# Design review: an antibody Fv against a Nocardiopsis immunity protein

The target is a contact-dependent growth inhibition system immunity protein from Nocardiopsis tropica.

Target sequence: MKSYNGKSQILPPPSETPYSHPAKTTRQSMETLEGNFNNLYRLFGSYLHQDWTIEGETLSKVFEQNNALHEICKGIKQEAKLLLEKGYDNQFLDDIFFGQWGAGYEPEADGLDDWHHVLREIVRYCERYTEVE

Starting Fv, numbered sequentially along each chain: VH: EVQLVQSGPELKKPGASVKVSCKASGYTFTAYAINWVRQAPGQGLEWMGWIRVSRGSTTYADDFKGRFVFSLDTSVSTAYLQISSLKAEDTAVYYCERRGHRINWGQGTLVTVSS VL: DIQVTQSPSSLSASVGDRVTITCITSTDIFISLNWYQQKPGKVPKLLISGASKLQPGVPSRFSGSGSGTDFTLTISSLQPEDVATYYCLQSFGPFRTFGQGTKVEIK

This is the structural model for those sequences.
Amino acid sequence: MKSYNGKSQILPPPSETPYSHPAKTTRQSMETLEGNFNNLYRLFGSYLHQDWTIEGETLSKVFEQNNALHEICKGIKQEAKLLLEKGYDNQFLDDIFFGQWGAGYEPEADGLDDWHHVLREIVRYCERYTEVE
Amino acid sequence: EVQLVQSGPELKKPGASVKVSCKASGYTFTAYAINWVRQAPGQGLEWMGWIRVSRGSTTYADDFKGRFVFSLDTSVSTAYLQISSLKAEDTAVYYCERRGHRINWGQGTLVTVSS
Amino acid sequence: DIQVTQSPSSLSASVGDRVTITCITSTDIFISLNWYQQKPGKVPKLLISGASKLQPGVPSRFSGSGSGTDFTLTISSLQPEDVATYYCLQSFGPFRTFGQGTKVEIK
């Protein structure tokens, strides 16, 4: 009996806390509201995971040292900008990144204040690898 | 040099409890998660879950929810695995693992549960 | 909960043979697949991370490939010291799943 527990933790029923939020508390809700955040999800799931420092010692180094990440930077940048525009508070973003997506990276690792600061840095690092029109 | 040194082998009867320790050295203990991995005799590796040392928060694989508890003592850079209500099927080698730029495994702790 | 199917469960090959081991995941894990080697009586050793990133000190005859759901570990020319059990590990998101393992032996 393995497999379903992780889905239950990531996508709780609407009536449960701490994942309950009227419009923005679940990964499924984010995926259905304004498109998808698949590239940002890949960044957190594949690189900023619980052992993220094997991918790079800092967020900057994660982007610098992983060529496969460069290929999705355009999507990551667009999605990070969208989350910044939506204006979610830090606790909500922490519940998404830490609670649902399994992030091991924390803003404090690079001396950053909160998840909005992290998202702005992600945009800045992605600018380096995004094709110019 | 990063080291994870685990407590010695345990022989227990069904229904007892055991606490395996994993003492870390050579790195900032709070900067990395500790994973727990089980290997029953002659069997493959099973990921049991992990504890985020920075937050003390735990994630357990489905098969390891309930009787298995991860904990920490950061004052001595030590992670613990406690198993309660031991069953014969809990007989295995239990590993702690820290991931970083190099993967570091503890040497393993054999827990034997027999009547 | 991401299922991982590793094949074959065992194989026997001659020194110098090309060996291929596969892992298939139930969902897209991008490139988050690691390969471990475990020799009898030893702790597991990471060979490849991120599907294809060869770890320091690992011989170049080892290579990994794949993304999405299909992943392959290749030993281009099997050597006697490669006798071991090999495991893949999916490492996407908050959970990890080991493949069942592949025991590699020399004929």

Every structure and binding effect described here is computed rather than measured.

Trial 1. Heavy-chain W50R is combined with light-chain I31P, K53W and F92M. Heavy-chain Trp50 hydrogen-bonds to target Gln50. In the light chain, Ile31 rests on target Tyr47, Lys53 grazes target Ile54 and Asn66, and Phe92 covers target Tyr41, Arg42, Gly45 and Ser46. The variant ranks far worse than the start and is dropped. It cannot be placed reliably on the target, so contacts offer no explanation, and no single substitution can be blamed.

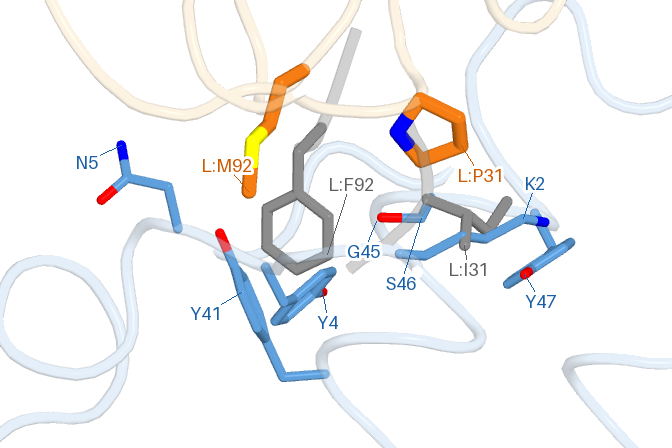
Light-chain F92M and I31P near target Tyr41, Ser46 and Tyr47, with old side chains gray, new ones orange and target residues blue. Throughout, dashed lines are the polar contacts of just the one model drawn; only those that persist from model to model count as bonds in the text.

Trial 2. The starting design receives heavy-chain S57T, R99E and G100E with light-chain P94R. Heavy-chain Ser57 brushes target Phe98, Arg99 forms a salt bridge with target Asp51, and Gly100 skims target Thr53 and Ile54. Light-chain Pro94 lies against target Gly102. The set is computed to be favorable and becomes the best design so far. The Fv shifts, and light-chain Arg94 meets target Gly99 and Gln100, hydrogen-bonding to the glycine's backbone. Heavy-chain Thr57 has no stable partner, while Glu99 and, faintly, Glu100 touch target Asp51 despite their like charge. The arginine may offset the polar bonds lost elsewhere, but its share is not isolated.

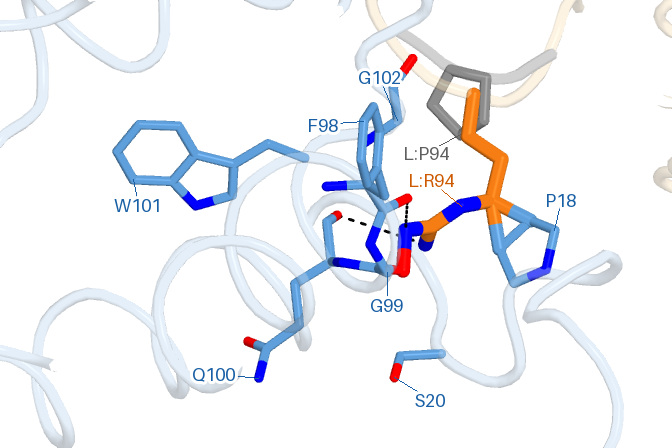
Light-chain P94R beside target Gly99, Gln100 and Gly102.

Trial 3. Light-chain F30L replaces a CDR-L1 ring that sits among target Arg42, Tyr47, Ala68 and Ile72. By the model, this variant is far less likely to bind, and phenylalanine stays. No dependable arrangement of the complex emerges, though leucine may simply be too small to span this helical patch.

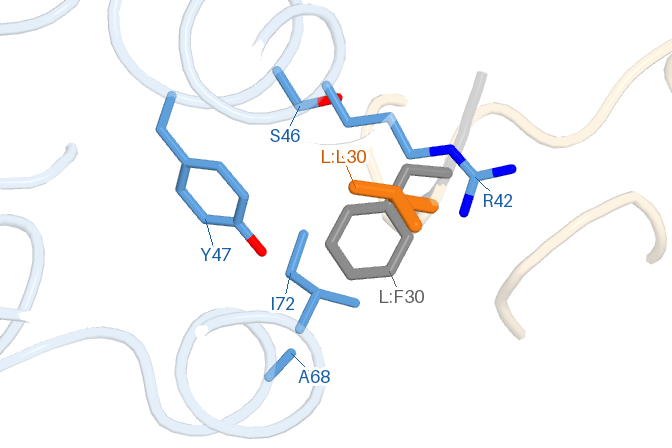
Light-chain F30L among target Arg42, Tyr47, Ala68 and Ile72.

Trial 4. Light-chain R94K exchanges the CDR-L3 arginine that contacts target Gly99 and Gln100. The ranking is essentially unchanged, so arginine is retained. Lysine leans on target Gly102 instead, suggesting that the hydrogen bond to the Gly99 backbone is dispensable.

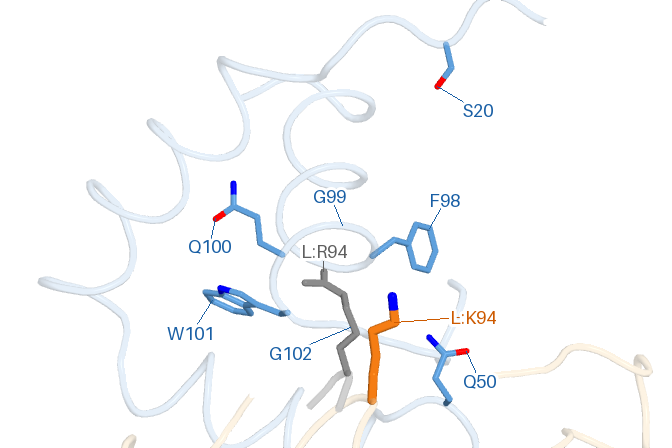
Light-chain R94K near target Gly99, Gln100 and Gly102.

Trial 5. Light-chain F30Y adds a hydroxyl to the ring contacting target Arg42, Tyr47, Ala68 and Ile72. The substitution is expected to hurt and is not kept. The Fv moves, tyrosine retains only Arg42 of those partners, and light-chain Asp28 loses its salt bridge to that residue. The hydroxyl probably fits poorly in this largely nonpolar site, and new contacts with target Gln50 and Glu106 apparently do not compensate.

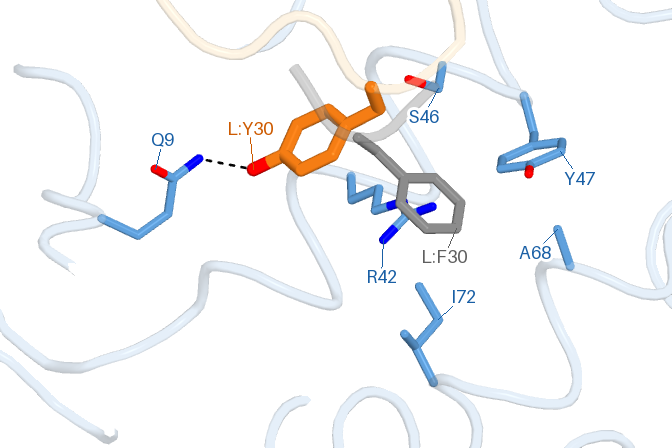
Light-chain F30Y with target Arg42, Tyr47, Ala68 and Ile72.

Trial 6. Light-chain S49R alters a framework serine that has no lasting contact with the target. It ranks better and is carried forward. Arginine lies along target Ile54 and forms a salt bridge with Glu55. As the Fv resettles, light-chain Lys53 also pairs with target Glu55 and hydrogen-bonds to Asn66, while light-chain Ile31 regains target Tyr47. The benefit likely comes from reaching an acidic site too distant for serine.

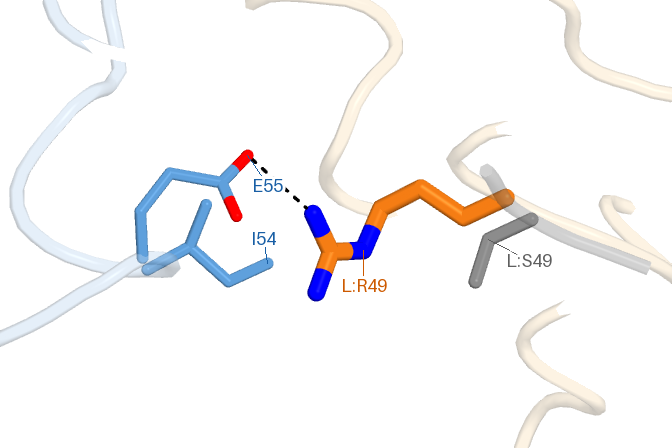
Light-chain S49R beside target Ile54 and Glu55.

Trial 7. Heavy-chain R52K changes a CDR-H2 arginine that touches target Gln50 and Phe98, hydrogen-bonds to the backbone of Ala103 and Gly104, and pairs with Glu106. The change is computed to be neutral, and arginine remains. Lysine gives up those polar bonds but keeps the packing and bonds to the target Phe98 backbone, which may be an even trade.

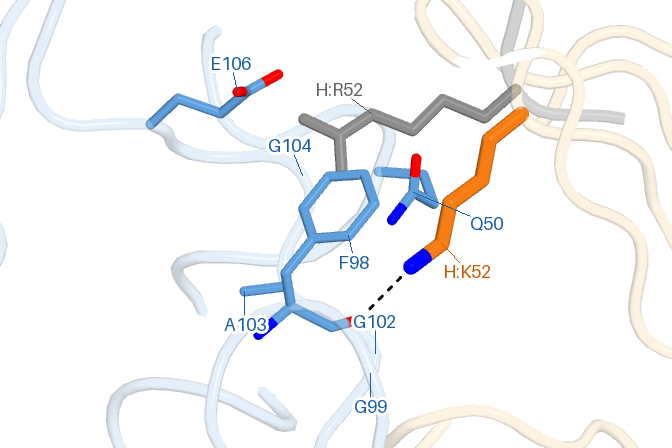
Heavy-chain R52K near target Gln50, Phe98 and Glu106.

Trial 8. Light-chain F92E puts an acid in place of the CDR-L3 ring covering target Tyr41, Arg42, Gly45 and Ser46. It ranks about level with the best design so far and is not adopted. Glutamate preserves most of the packing, forms a salt bridge with target Arg42 and hydrogen-bonds to Ser46. These polar bonds plausibly make up for the missing ring.

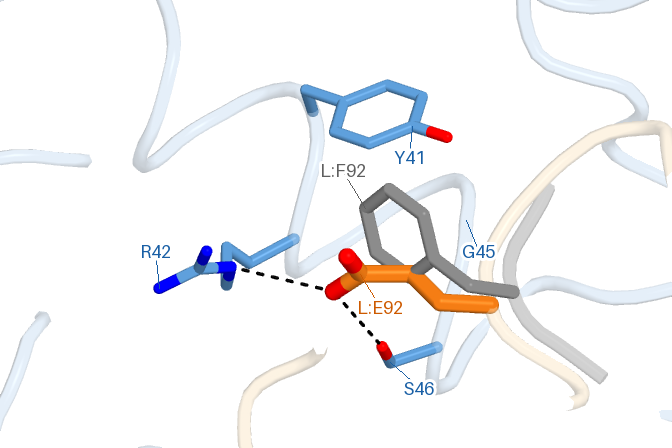
Light-chain F92E against target Tyr41, Arg42, Gly45 and Ser46.

Trial 9. Heavy-chain E99K accompanies light-chain R49F, F92Y and R94T. The outgoing residues contact, respectively, target Asp51, Ile54 and Glu55, the helix around Gly45, and Gly99 and Gln100. The combination is computed to be strongly unfavorable and is discarded. In the shifted complex, heavy-chain Lys99 still touches target Asp51 and light-chain Thr94 bonds to the target backbone. However, light-chain Phe49 cannot form a salt bridge, Tyr92 holds only target Tyr41, and Phe30 leaves target Tyr47 and Ala68. Any of these losses could contribute.

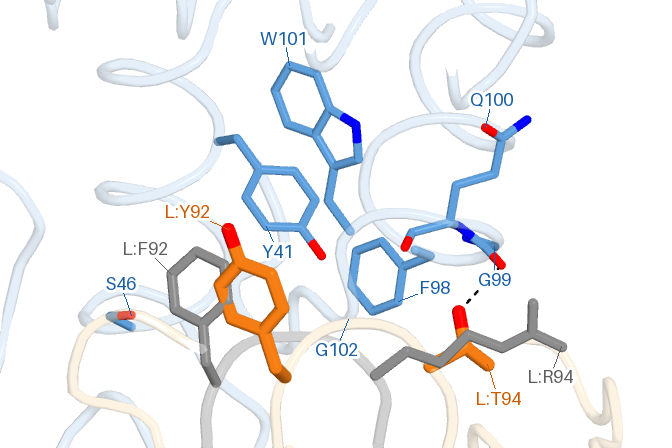
Light-chain R94T and F92Y near target Tyr41, Gly99 and Gln100.

Trial 10. Heavy-chain W50V joins light-chain S91I, F92L and R94E. Heavy-chain Trp50 rests on target Gln50. Light-chain Ser91 grazes target Gly45, Phe92 covers the surrounding helix, and Arg94 bonds to target Gly99. The result ranks far worse and is set aside. With the Fv displaced, heavy-chain Val50 loses contact. Light-chain Ile91 and Glu94 only skim the target, Leu92 covers less helix, and Gly93 loses its backbone bond to target Gly45. The cost may be spread across these sites.

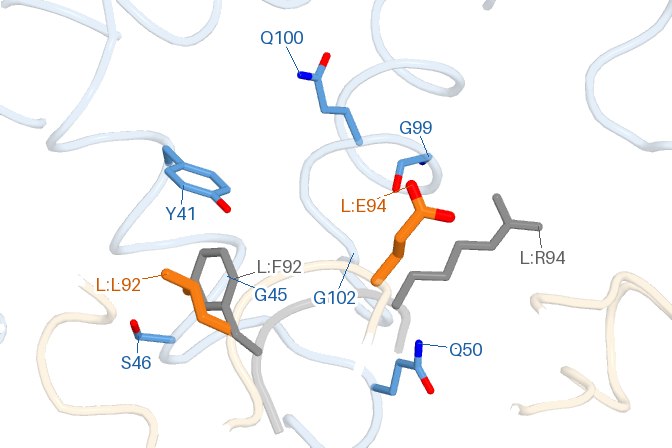
Light-chain F92L and R94E near target Tyr41, Gly45, Gly99 and Gln100.

Trial 11. Light-chain F30L is tried with light-chain Arg49 now present, the ring still contacting target Arg42, Tyr47, Ala68 and Ile72. It is again expected to hurt greatly and is rejected. Leucine reaches only target Arg42 and Ser46. Like tyrosine, it forfeits target Tyr47, Ala68 and Ile72, suggesting that this patch needs phenylalanine's particular shape.

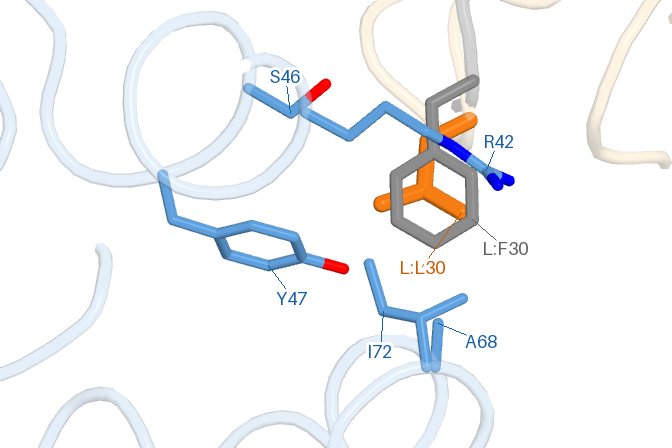
Light-chain F30L with target Arg42, Ser46, Tyr47, Ala68 and Ile72.

Trial 12. Light-chain K53R swaps the CDR-L2 lysine that pairs with target Glu55 and hydrogen-bonds to Asn66. The model finds binding about as likely as before, so lysine stays. Arginine reproduces both interactions, and either long, positive side chain appears adequate.

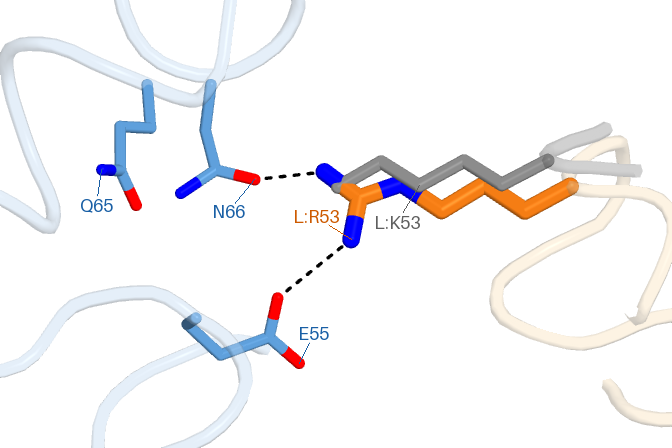
Light-chain K53R beside target Glu55 and Asn66.

Trial 13. Heavy-chain R55T comes with light-chain S32T, R49S and R94P. Heavy-chain Arg55 engages target Phe98 and Glu106, while light-chain Ser32, Arg49 and Arg94 bond to target Ser46, Glu55 and Gly99, respectively. The model makes this variant far less likely to bind, and it is dropped. Light-chain Thr32 keeps its hydrogen bond, but the arginines' bonds disappear, and the Fv shifts so that light-chain Phe30 leaves target Ala68 and Ile72. Undoing the favorable S49R probably explains part of the decline.

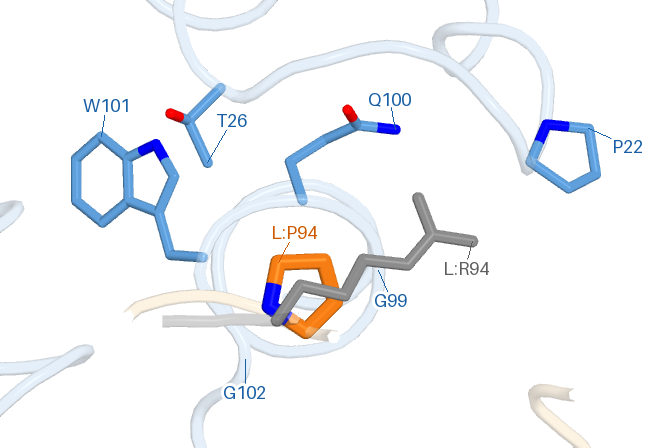
Light-chain R94P near target Gly99, Gln100 and Gly102.

Trial 14. Light-chain I31T replaces the CDR-L1 isoleucine resting on target Tyr47. The substitution is expected to help and is kept. Threonine hydrogen-bonds to that tyrosine, while target Ser46 gains a bond to the light-chain Ile29 backbone and contact with light-chain Phe30. A smaller, polar side chain seems to let the loop sit more snugly.

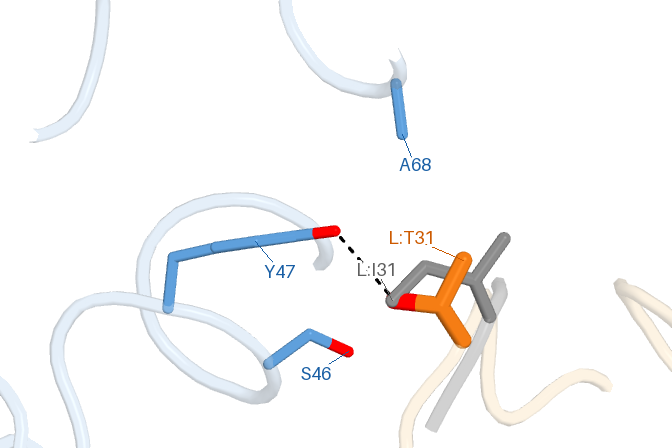
Light-chain I31T beside target Ser46, Tyr47 and Ala68.

The best design overall comes from trial 14 and ranks far better than the start, with a confidently predicted interface. It carries heavy-chain S57T, R99E and G100E and light-chain I31T, S49R and P94R.

Final sequence: VH: EVQLVQSGPELKKPGASVKVSCKASGYTFTAYAINWVRQAPGQGLEWMGWIRVSRGTTTYADDFKGRFVFSLDTSVSTAYLQISSLKAEDTAVYYCEREEHRINWGQGTLVTVSS VL: DIQVTQSPSSLSASVGDRVTITCITSTDIFTSLNWYQQKPGKVPKLLIRGASKLQPGVPSRFSGSGSGTDFTLTISSLQPEDVATYYCLQSFGRFRTFGQGTKVEIK

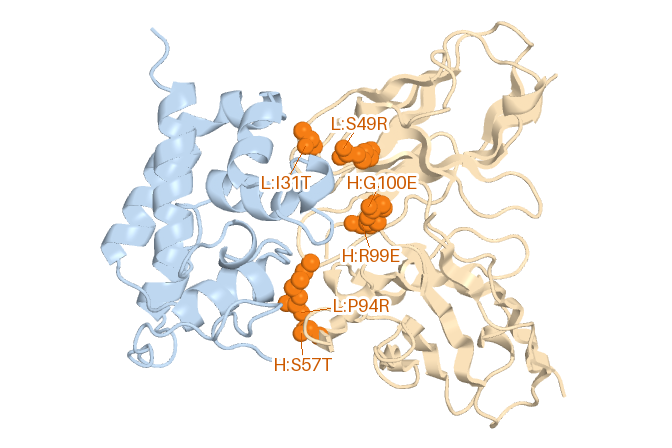
The final complex, with the target pale blue, the binder pale orange and side chains that differ from the start as orange spheres.

Against this target, the predictions favor phenylalanine at light-chain 30, seated against target Tyr47, Ala68 and Ile72. Beside it, they favor small hydroxyl side chains at light-chain 31 and 32 to bond with target Tyr47 and Ser46. Target Glu55 is well served by arginine at light-chain 49 and either lysine or arginine at 53. Light-chain 92 can cover the helix around target Gly45 with phenylalanine or glutamate.

Arginine and lysine do about equally well at light-chain 94 and heavy-chain 52, which face the stretch from target Phe98 onward. Heavy-chain Trp50 and Arg55 hold target Gln50 and the acidic Asp94 and Glu106, respectively, though neither is tested alone. The heavy-chain glutamates near target Asp51 likewise have no individually established benefit. The predictions argue against leucine or tyrosine at light-chain 30, and against combinations that remove positive charge near target Glu55 or loosen the light chain's hold on the helix around target Gly45.